A nanobody against a glycosyltransferase from Eubacteriales

The surface this nanobody covered was made of helical stretches and neighboring loops, where acidic, basic and uncharged side chains lay close together. It belonged to a Eubacteriales glycosyltransferase involved in cell wall biogenesis, and the sequence used may represent a single domain. All structures and binding outcomes described here were computed, and none was measured.

Target sequence: MAKISIIIPVYNVEKYLQQCIDSLLSQTLSDIEIICIDDASQDASGKILNDYAARDDRMKVIHADENMGTLRARIKGITDAAGQYVMFVDSDDYLEVSACEELLKLLTEHPVDVLHFGTVLHANENVSDDLKNWVTNFLTPYEGELEGNLIEKCFVDEKFDFNITNKIWRREVCEEAFANVEQIRLVASEDRYIFSFSCTMQKIIMA

Starting nanobody: EVQLVESGGGLVQAGGSLRLSCVASGIDVENNPLAWYRQPPGNERDWVATIGFYLPYYADSVKGRFTVSRDNAKNTLYLQMNSLEPEDTATYYCWDPRRDIWGQGTLVTVSS

Co-folded model of the target and the binder:
Amino acid sequence: MAKISIIIPVYNVEKYLQQCIDSLLSQTLSDIEIICIDDASQDASGKILNDYAARDDRMKVIHADENMGTLRARIKGITDAAGQYVMFVDSDDYLEVSACEELLKLLTEHPVDVLHFGTVLHANENVSDDLKNWVTNFLTPYEGELEGNLIEKCFVDEKFDFNITNKIWRREVCEEAFANVEQIRLVASEDRYIFSFSCTMQKIIMA
Amino acid sequence: EVQLVESGGGLVQAGGSLRLSCVASGIDVENNPLAWYRQPPGNERDWVATIGFYLPYYADSVKGRFTVSRDNAKNTLYLQMNSLEPEDTATYYCWDPRRDIWGQGTLVTVSS
């Protein structure tokens, strides 16, 4: 039984996908499942995913008939997840091979509903220092534990950023949070609150 | 059915080199990511290196000194260890994460 479900939305990322998937299948934690949602890619992404799934049965691939967008692809991945915890990885990123093991160790020692962890920015020489500093500040996690309504803390109190890919979630909590987010979006389209997920695209460029 | 057999350990002076081998049977090394771990005396097993489907990965403590590779014809995983330090003294294990199969280990002792 998987400890961590890793959900990856995939759309037209043939250039980066091998690095992403290779890192996930090379994790030092063996009890993982990898759920890839091919969001109607038109490049070689779908074939790359199928080739990996044929080589490692921890990998599941779902090919959508039409593009549904990153949020809905992530929700589809949550629906199919069976791990104790859930995390999201963008298809143009990768994980350090010890990441899942370290995260599980932390969650075992400190059982929280959502763990907010740091990421490392890798930028090539064409990226300005101002952009690097802004991205680094945005990705820096809040230190300590937060309790209560995380949506309110994220968007009203600004203590918990809305970046999806720097968090690992207890699965049941993730399911409830994303069900509530969809409900909030429907209400916000008719009310004073606009609830949105910003997709923080981290280009990890090996220098 | 799956077996991993390490060899190549021994006593080496600080600054020296050793190459460890892990011969696999029941799986092919070409199509299975494999890892090296080490267990220093009286301590936990620590990850050392992994060879994925396409890319190698290394612990910070061994980057630049150790190289992991495979020989598909001999169905063997290698760990080339250069610039050895006394802190590298450990029993080294080969591991198949997909099947959770470990080898018996090979002892490396680095003397000062």

Residues are numbered sequentially along each chain, without an antibody numbering scheme. In the starting model, the binder's CDR2 loop lay against the target's Gln18, Asp22, Leu25, Ser26, Tyr52 and Arg55. CDR1 also reached target Arg55, while CDR3 and framework Trp47 met the adjoining target loops. Each mutant was made from, and compared with, the best design up to that point, called the working design.

For Tyr57Gln, predicted binding fell sharply. In CDR2, Tyr57 had hydrogen-bonded to target Asp22 and the backbone of Ser23, and rested against the target's Ser23, Ser26 and Val97. The mutant could not be placed reliably on the target. Glutamine can form hydrogen bonds, but probably could not replace the ring's reach and broad face.

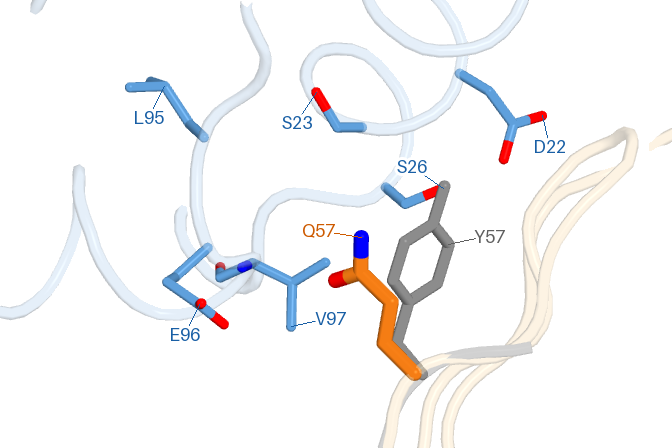
Tyr57Gln laid onto the earlier pose near target Asp22, Ser23, Ser26 and Val97, with the old side chain gray, the new one orange and target residues blue. Dashes in these pictures mark polar contacts in a single prediction; the discussion ignores those that don't recur across predictions.

Next came Phe53Leu/Tyr54Trp/Arg98His, and modelled binding worsened greatly. The binder's Phe53 had lain against target Leu25, Tyr52 and Arg55, and its Tyr54 against target Gln18 and Tyr52. Arg98, in CDR3, had hydrogen-bonded to the backbone of target Arg55. No dependable complex emerged, and the loss could not be assigned to any one mutation.

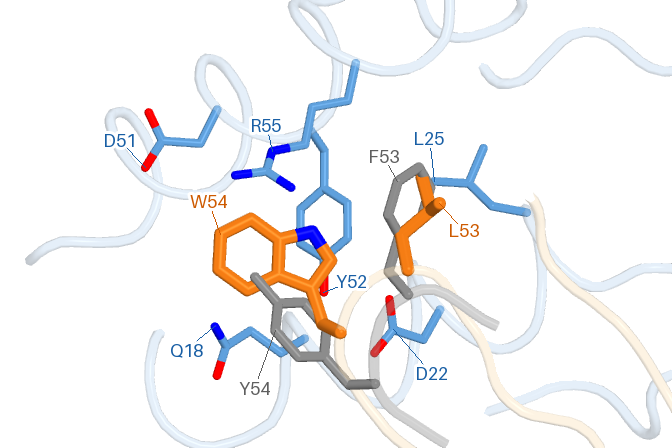
Phe53Leu and Tyr54Trp with target Gln18, Asp22, Leu25, Tyr52 and Arg55.

Pro33Ile/Tyr54Trp/Asp100Ser was predicted to favor binding. In CDR1, Pro33 had only grazed target Leu25, whereas isoleucine settled against both Leu25 and Asp22. Trp54 gave up the tyrosine's hydrogen bonds but spread over target Gln18, Asp51 and Tyr52. In CDR3, Ser100 brushed target Ser30, where aspartate had made no lasting contact. The pose shifted, bringing binder Tyr57 onto target Gln19 and binder Pro97 onto target Ser26, while Phe53 lost its hold on target Asp22 and Leu25. Added nonpolar surface may have helped, though the mutations shared the credit. This became the working design.

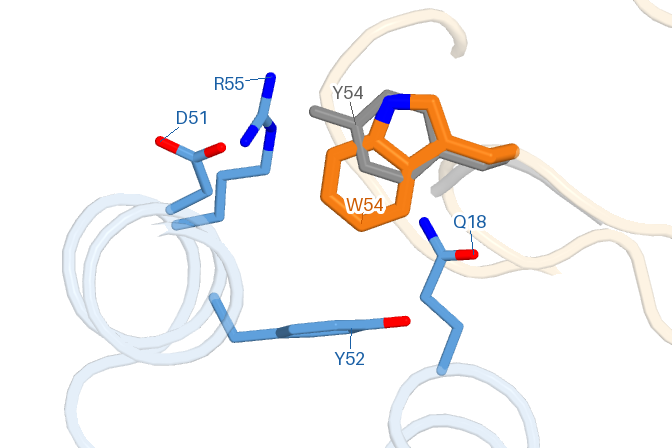
Tyr54Trp, with the old binder laid onto the new pose, near target Gln18, Asp51, Tyr52 and Arg55.

Within CDR2, the Leu55Asn change increased predicted affinity. Leucine had made only glancing contact with target Gln18 and Asp22, while asparagine hydrogen-bonded to Gln18. An amide can both donate and accept hydrogen bonds, which plausibly suited this polar spot. The mutation was carried forward.

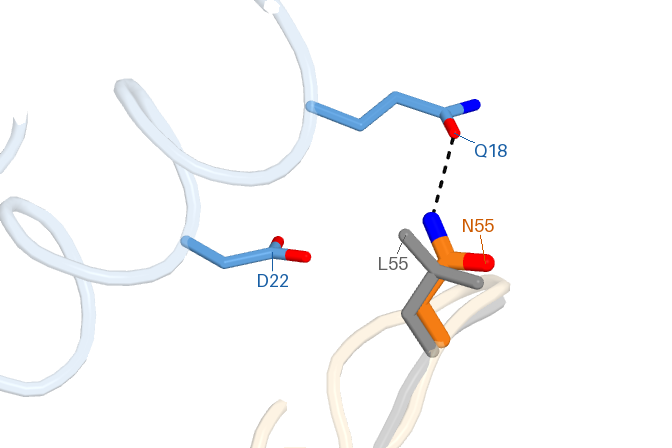
Leu55Asn beside target Gln18 and Asp22.

With Ser100Trp, computed binding went down steeply. The serine had scarcely reached target Ser30, and tryptophan now leaned on target Thr28. However, binder Arg98 lost its salt bridge to target Asp56 and its contact with target Arg58. The bulky ring apparently bought its new contact by disturbing a more useful part of CDR3.

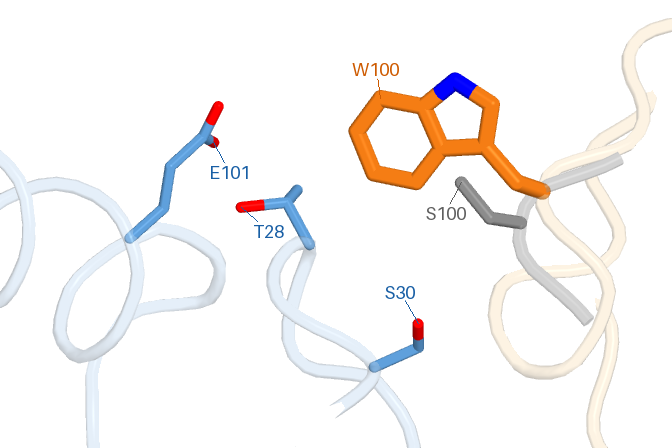
Ser100Trp near target Thr28, Ser30 and Glu101.

The combination tested next was Asn31Ser/Phe53Leu/Asn55Thr, and predicted binding was much poorer. The binder's Asn31 had lightly touched target Arg55, Phe53 had rested on target Tyr52 and Arg55, and Asn55 had bonded to target Gln18. The mutant had no trustworthy pose. Leu53 had now appeared in two such mutants, which cast suspicion on it without isolating it.

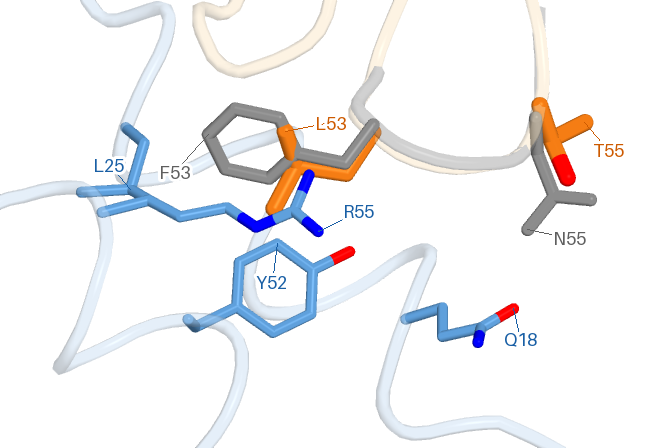
Phe53Leu and Asn55Thr with target Gln18, Leu25, Tyr52 and Arg55.

Trp54Val/Asn55Thr/Arg98Ala had a roughly neutral influence on modelled binding. Valine kept the contact with target Gln18 but lost the tryptophan's contacts with Asp51, Tyr52 and Arg55. Threonine dropped the bond to target Gln18, and alanine gave up the arginine's salt bridges to target Asp56 and Asp57. In exchange, the backbone at binder positions 53, 54 and 55 hydrogen-bonded to target Asp22. These bonds may have offset the losses, an example of main chain standing in for side chains. The working design was unchanged.

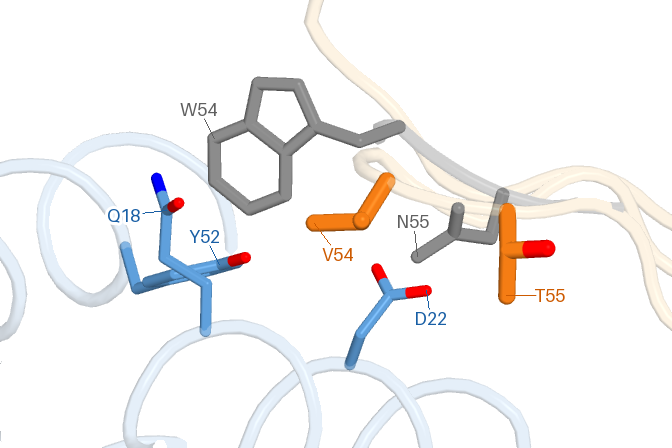
Trp54Val and Asn55Thr, with the old binder laid onto the new pose, near target Gln18, Asp22 and Tyr52.

In CDR1, Ile33Asn decreased predicted affinity. Asparagine exchanged the isoleucine's packing on target Asp22 and Leu25 for hydrogen bonds to Asp22 and Ser26. Polar groups must shed water to bond at an interface, so these bonds probably repaid less than covering the leucine had.

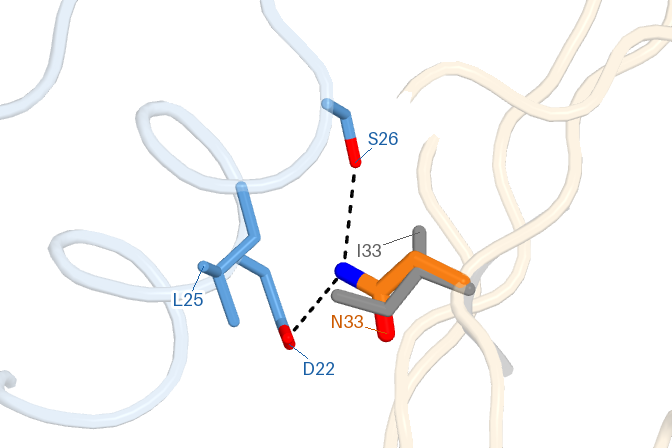
Ile33Asn among target Asp22, Leu25 and Ser26.

For Gly52Thr/Pro97Phe/Ser100Asp, predicted binding dropped a long way. In CDR2, Thr52 hydrogen-bonded to target Asp22, which glycine had hardly touched. In CDR3, Phe97 covered target Leu25 as well as Ser26, and Asp100 found no steady partner. Meanwhile, binder Ile33 left target Asp22, Trp54 left target Gln18, and Arg98 lost its bond to the backbone of target Arg55. Larger side chains may have displaced their neighbors, but the mix of gains and losses did not clearly explain so large a fall.

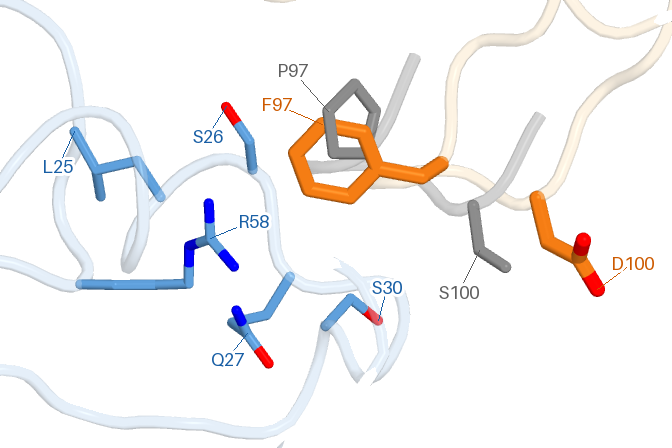
Pro97Phe and Ser100Asp near target Leu25, Ser26, Gln27, Ser30 and Arg58.

The next mutant carried Ile33Thr/Gly52Pro/Tyr57His, and its computed binding worsened severely. All three original residues had been in contact with target Asp22, and Tyr57 had also engaged target Gln18 and Gln19. No credible pose was found. Proline restricts the backbone, and histidine is shorter than tyrosine, so either could have upset CDR2, while threonine offered CDR1 less nonpolar surface.

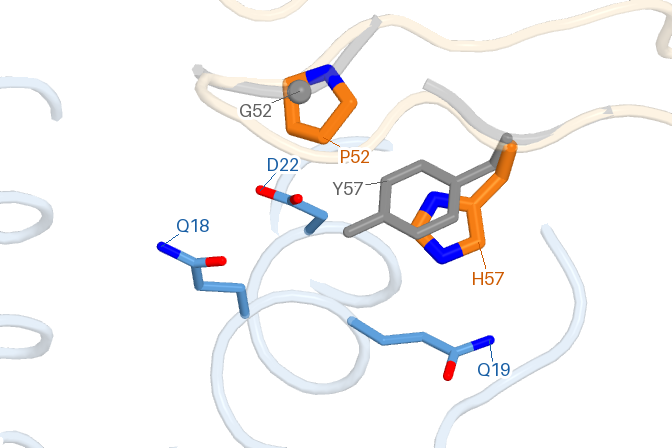
Tyr57His and Gly52Pro laid onto the earlier pose near target Gln18, Gln19 and Asp22.

Phe53Met/Pro97Gln/Arg98Lys strongly disfavored binding in the prediction. Phe53 had contacted target Tyr52 and Arg55, Pro97 had sat on target Ser26, and Arg98 had paired with target Asp56 and Asp57. Again the complex could not be modelled with confidence. Lysine keeps the charge but lacks arginine's flat, multiply bonding tip, and removing proline can loosen a loop, though neither explanation was tested separately.

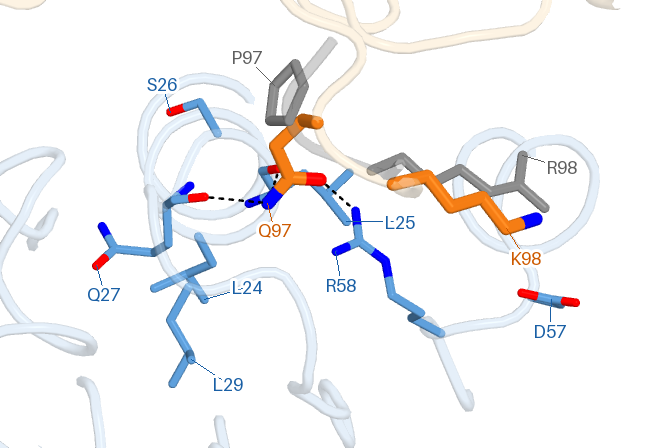
Pro97Gln and Arg98Lys near target Leu25, Ser26, Gln27, Asp57 and Arg58.

The Ile33Gln change lowered the binder's expected affinity. Glutamine touched and hydrogen-bonded to target Asp22 but lost the isoleucine's contact with Leu25. New contacts from binder Trp95 to target Gln27 and Thr28 did not compensate. As with asparagine, leaving the leucine uncovered seemed the likely cost.

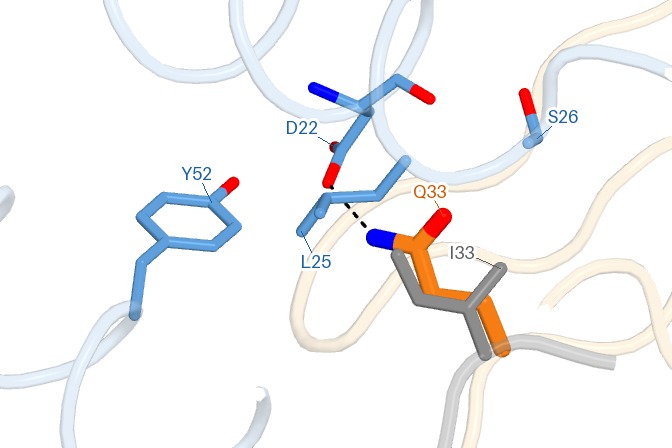
Ile33Gln with target Asp22, Leu25, Ser26 and Tyr52.

With Phe53Met alone, predicted binding went up. Methionine kept the phenylalanine's contacts with target Tyr52 and Arg55, and its backbone hydrogen-bonded to target Asp22. Binder Asn31 regained a bond to target Arg55, and Trp95 settled on target Gln27 and Thr28. A flexible, unbranched side chain may have let the loop seat better than a ring or a branched leucine did. The earlier loss with Met53 therefore probably involved the accompanying CDR3 mutations. This mutant became the working design.

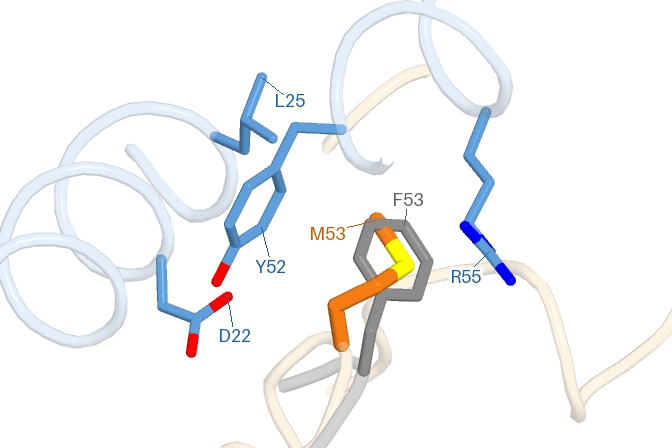
Phe53Met with target Asp22, Leu25, Tyr52 and Arg55.

Tyr57Ile was examined next, and modelled binding deteriorated sharply. The tyrosine had lain against target Gln19 and Asp22 and hydrogen-bonded to Asp22. Isoleucine has neither a ring nor a hydroxyl, and the mutant found no reliable placement, suggesting that nonpolar bulk was not enough.

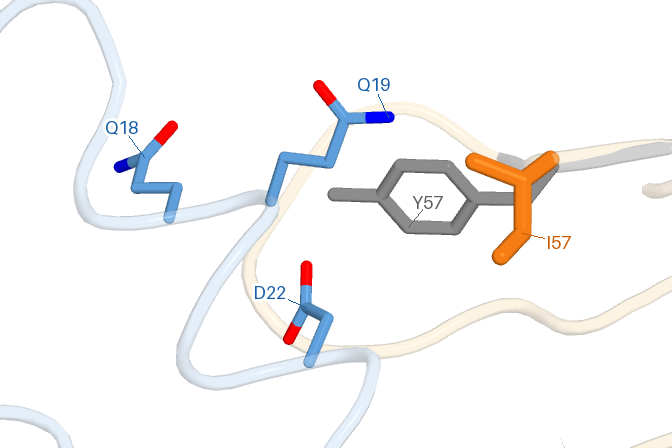
Tyr57Ile laid onto the earlier pose near target Gln18, Gln19 and Asp22.

Arg98Glu in CDR3 was predicted to disfavor binding. Glutamate still touched target Asp56 and Arg58, but the salt bridges and the bond to the backbone of target Arg55 were gone, and its negative charge sat near Asp56. Repulsion probably contributed, since uncharged alanine had been tolerated here, albeit alongside other mutations.

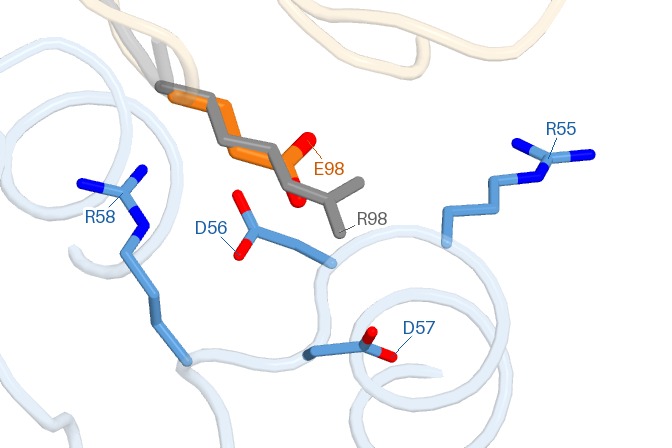
Arg98Glu near target Arg55, Asp56, Asp57 and Arg58.

Within the binder, Tyr57Val greatly decreased predicted affinity. Valine was presumably too short to reproduce the tyrosine's contacts with target Gln19 and Asp22, and its side chain could not hydrogen-bond. As with every other replacement at this position, no convincing pose resulted.

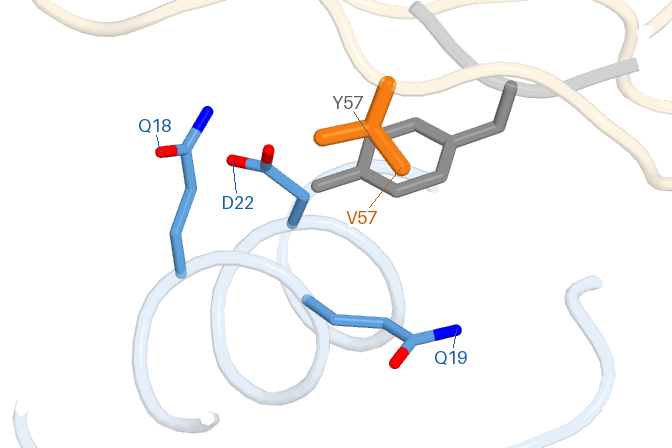
Tyr57Val near target Gln18, Gln19 and Asp22.

The best design overall carried Pro33Ile/Phe53Met/Tyr54Trp/Leu55Asn/Asp100Ser. Its interface was modelled with confidence, and its predicted binding was far better than that of the starting nanobody.

Final sequence: EVQLVESGGGLVQAGGSLRLSCVASGIDVENNILAWYRQPPGNERDWVATIGMWNPYYADSVKGRFTVSRDNAKNTLYLQMNSLEPEDTATYYCWDPRRSIWGQGTLVTVSS

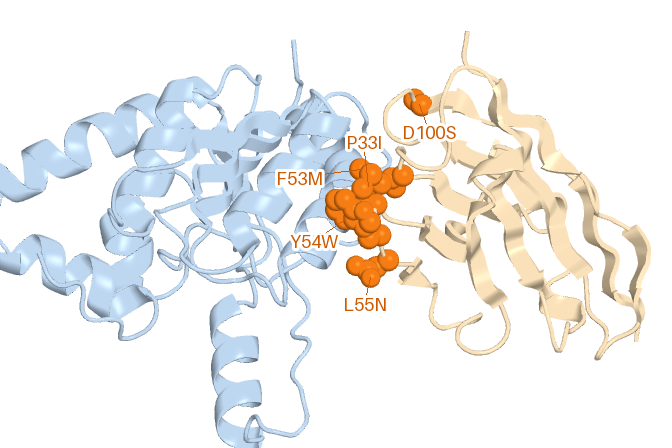
The whole final complex, with the target pale blue, the binder pale orange and side chains that differ from the start as orange spheres.

Taken together, the predictions favored a binder that gathered CDR2 around the target's Asp22 helix. Binder position 57 was the most demanding, calling for tyrosine to cover target Gln19 and bond to Asp22. Position 33 did best with nonpolar isoleucine against target Leu25, position 53 with flexible methionine against target Tyr52 and Arg55, and position 55 with asparagine facing target Gln18. Tryptophan at 54 and arginine at 98, the latter paired with target Asp56 and Asp57, served well, although a mutant that gained backbone bonds to Asp22 did about as well without them.

The predictions argued against replacing Tyr57, putting polar amides at 33, placing a negative charge at 98, or adding a bulky ring at 100. Leucine at 53 and replacements for Gly52 or Pro97 appeared only in poorly performing combinations, so they remained suspect rather than excluded. New contacts were generally favored only when they preserved those already holding the pose.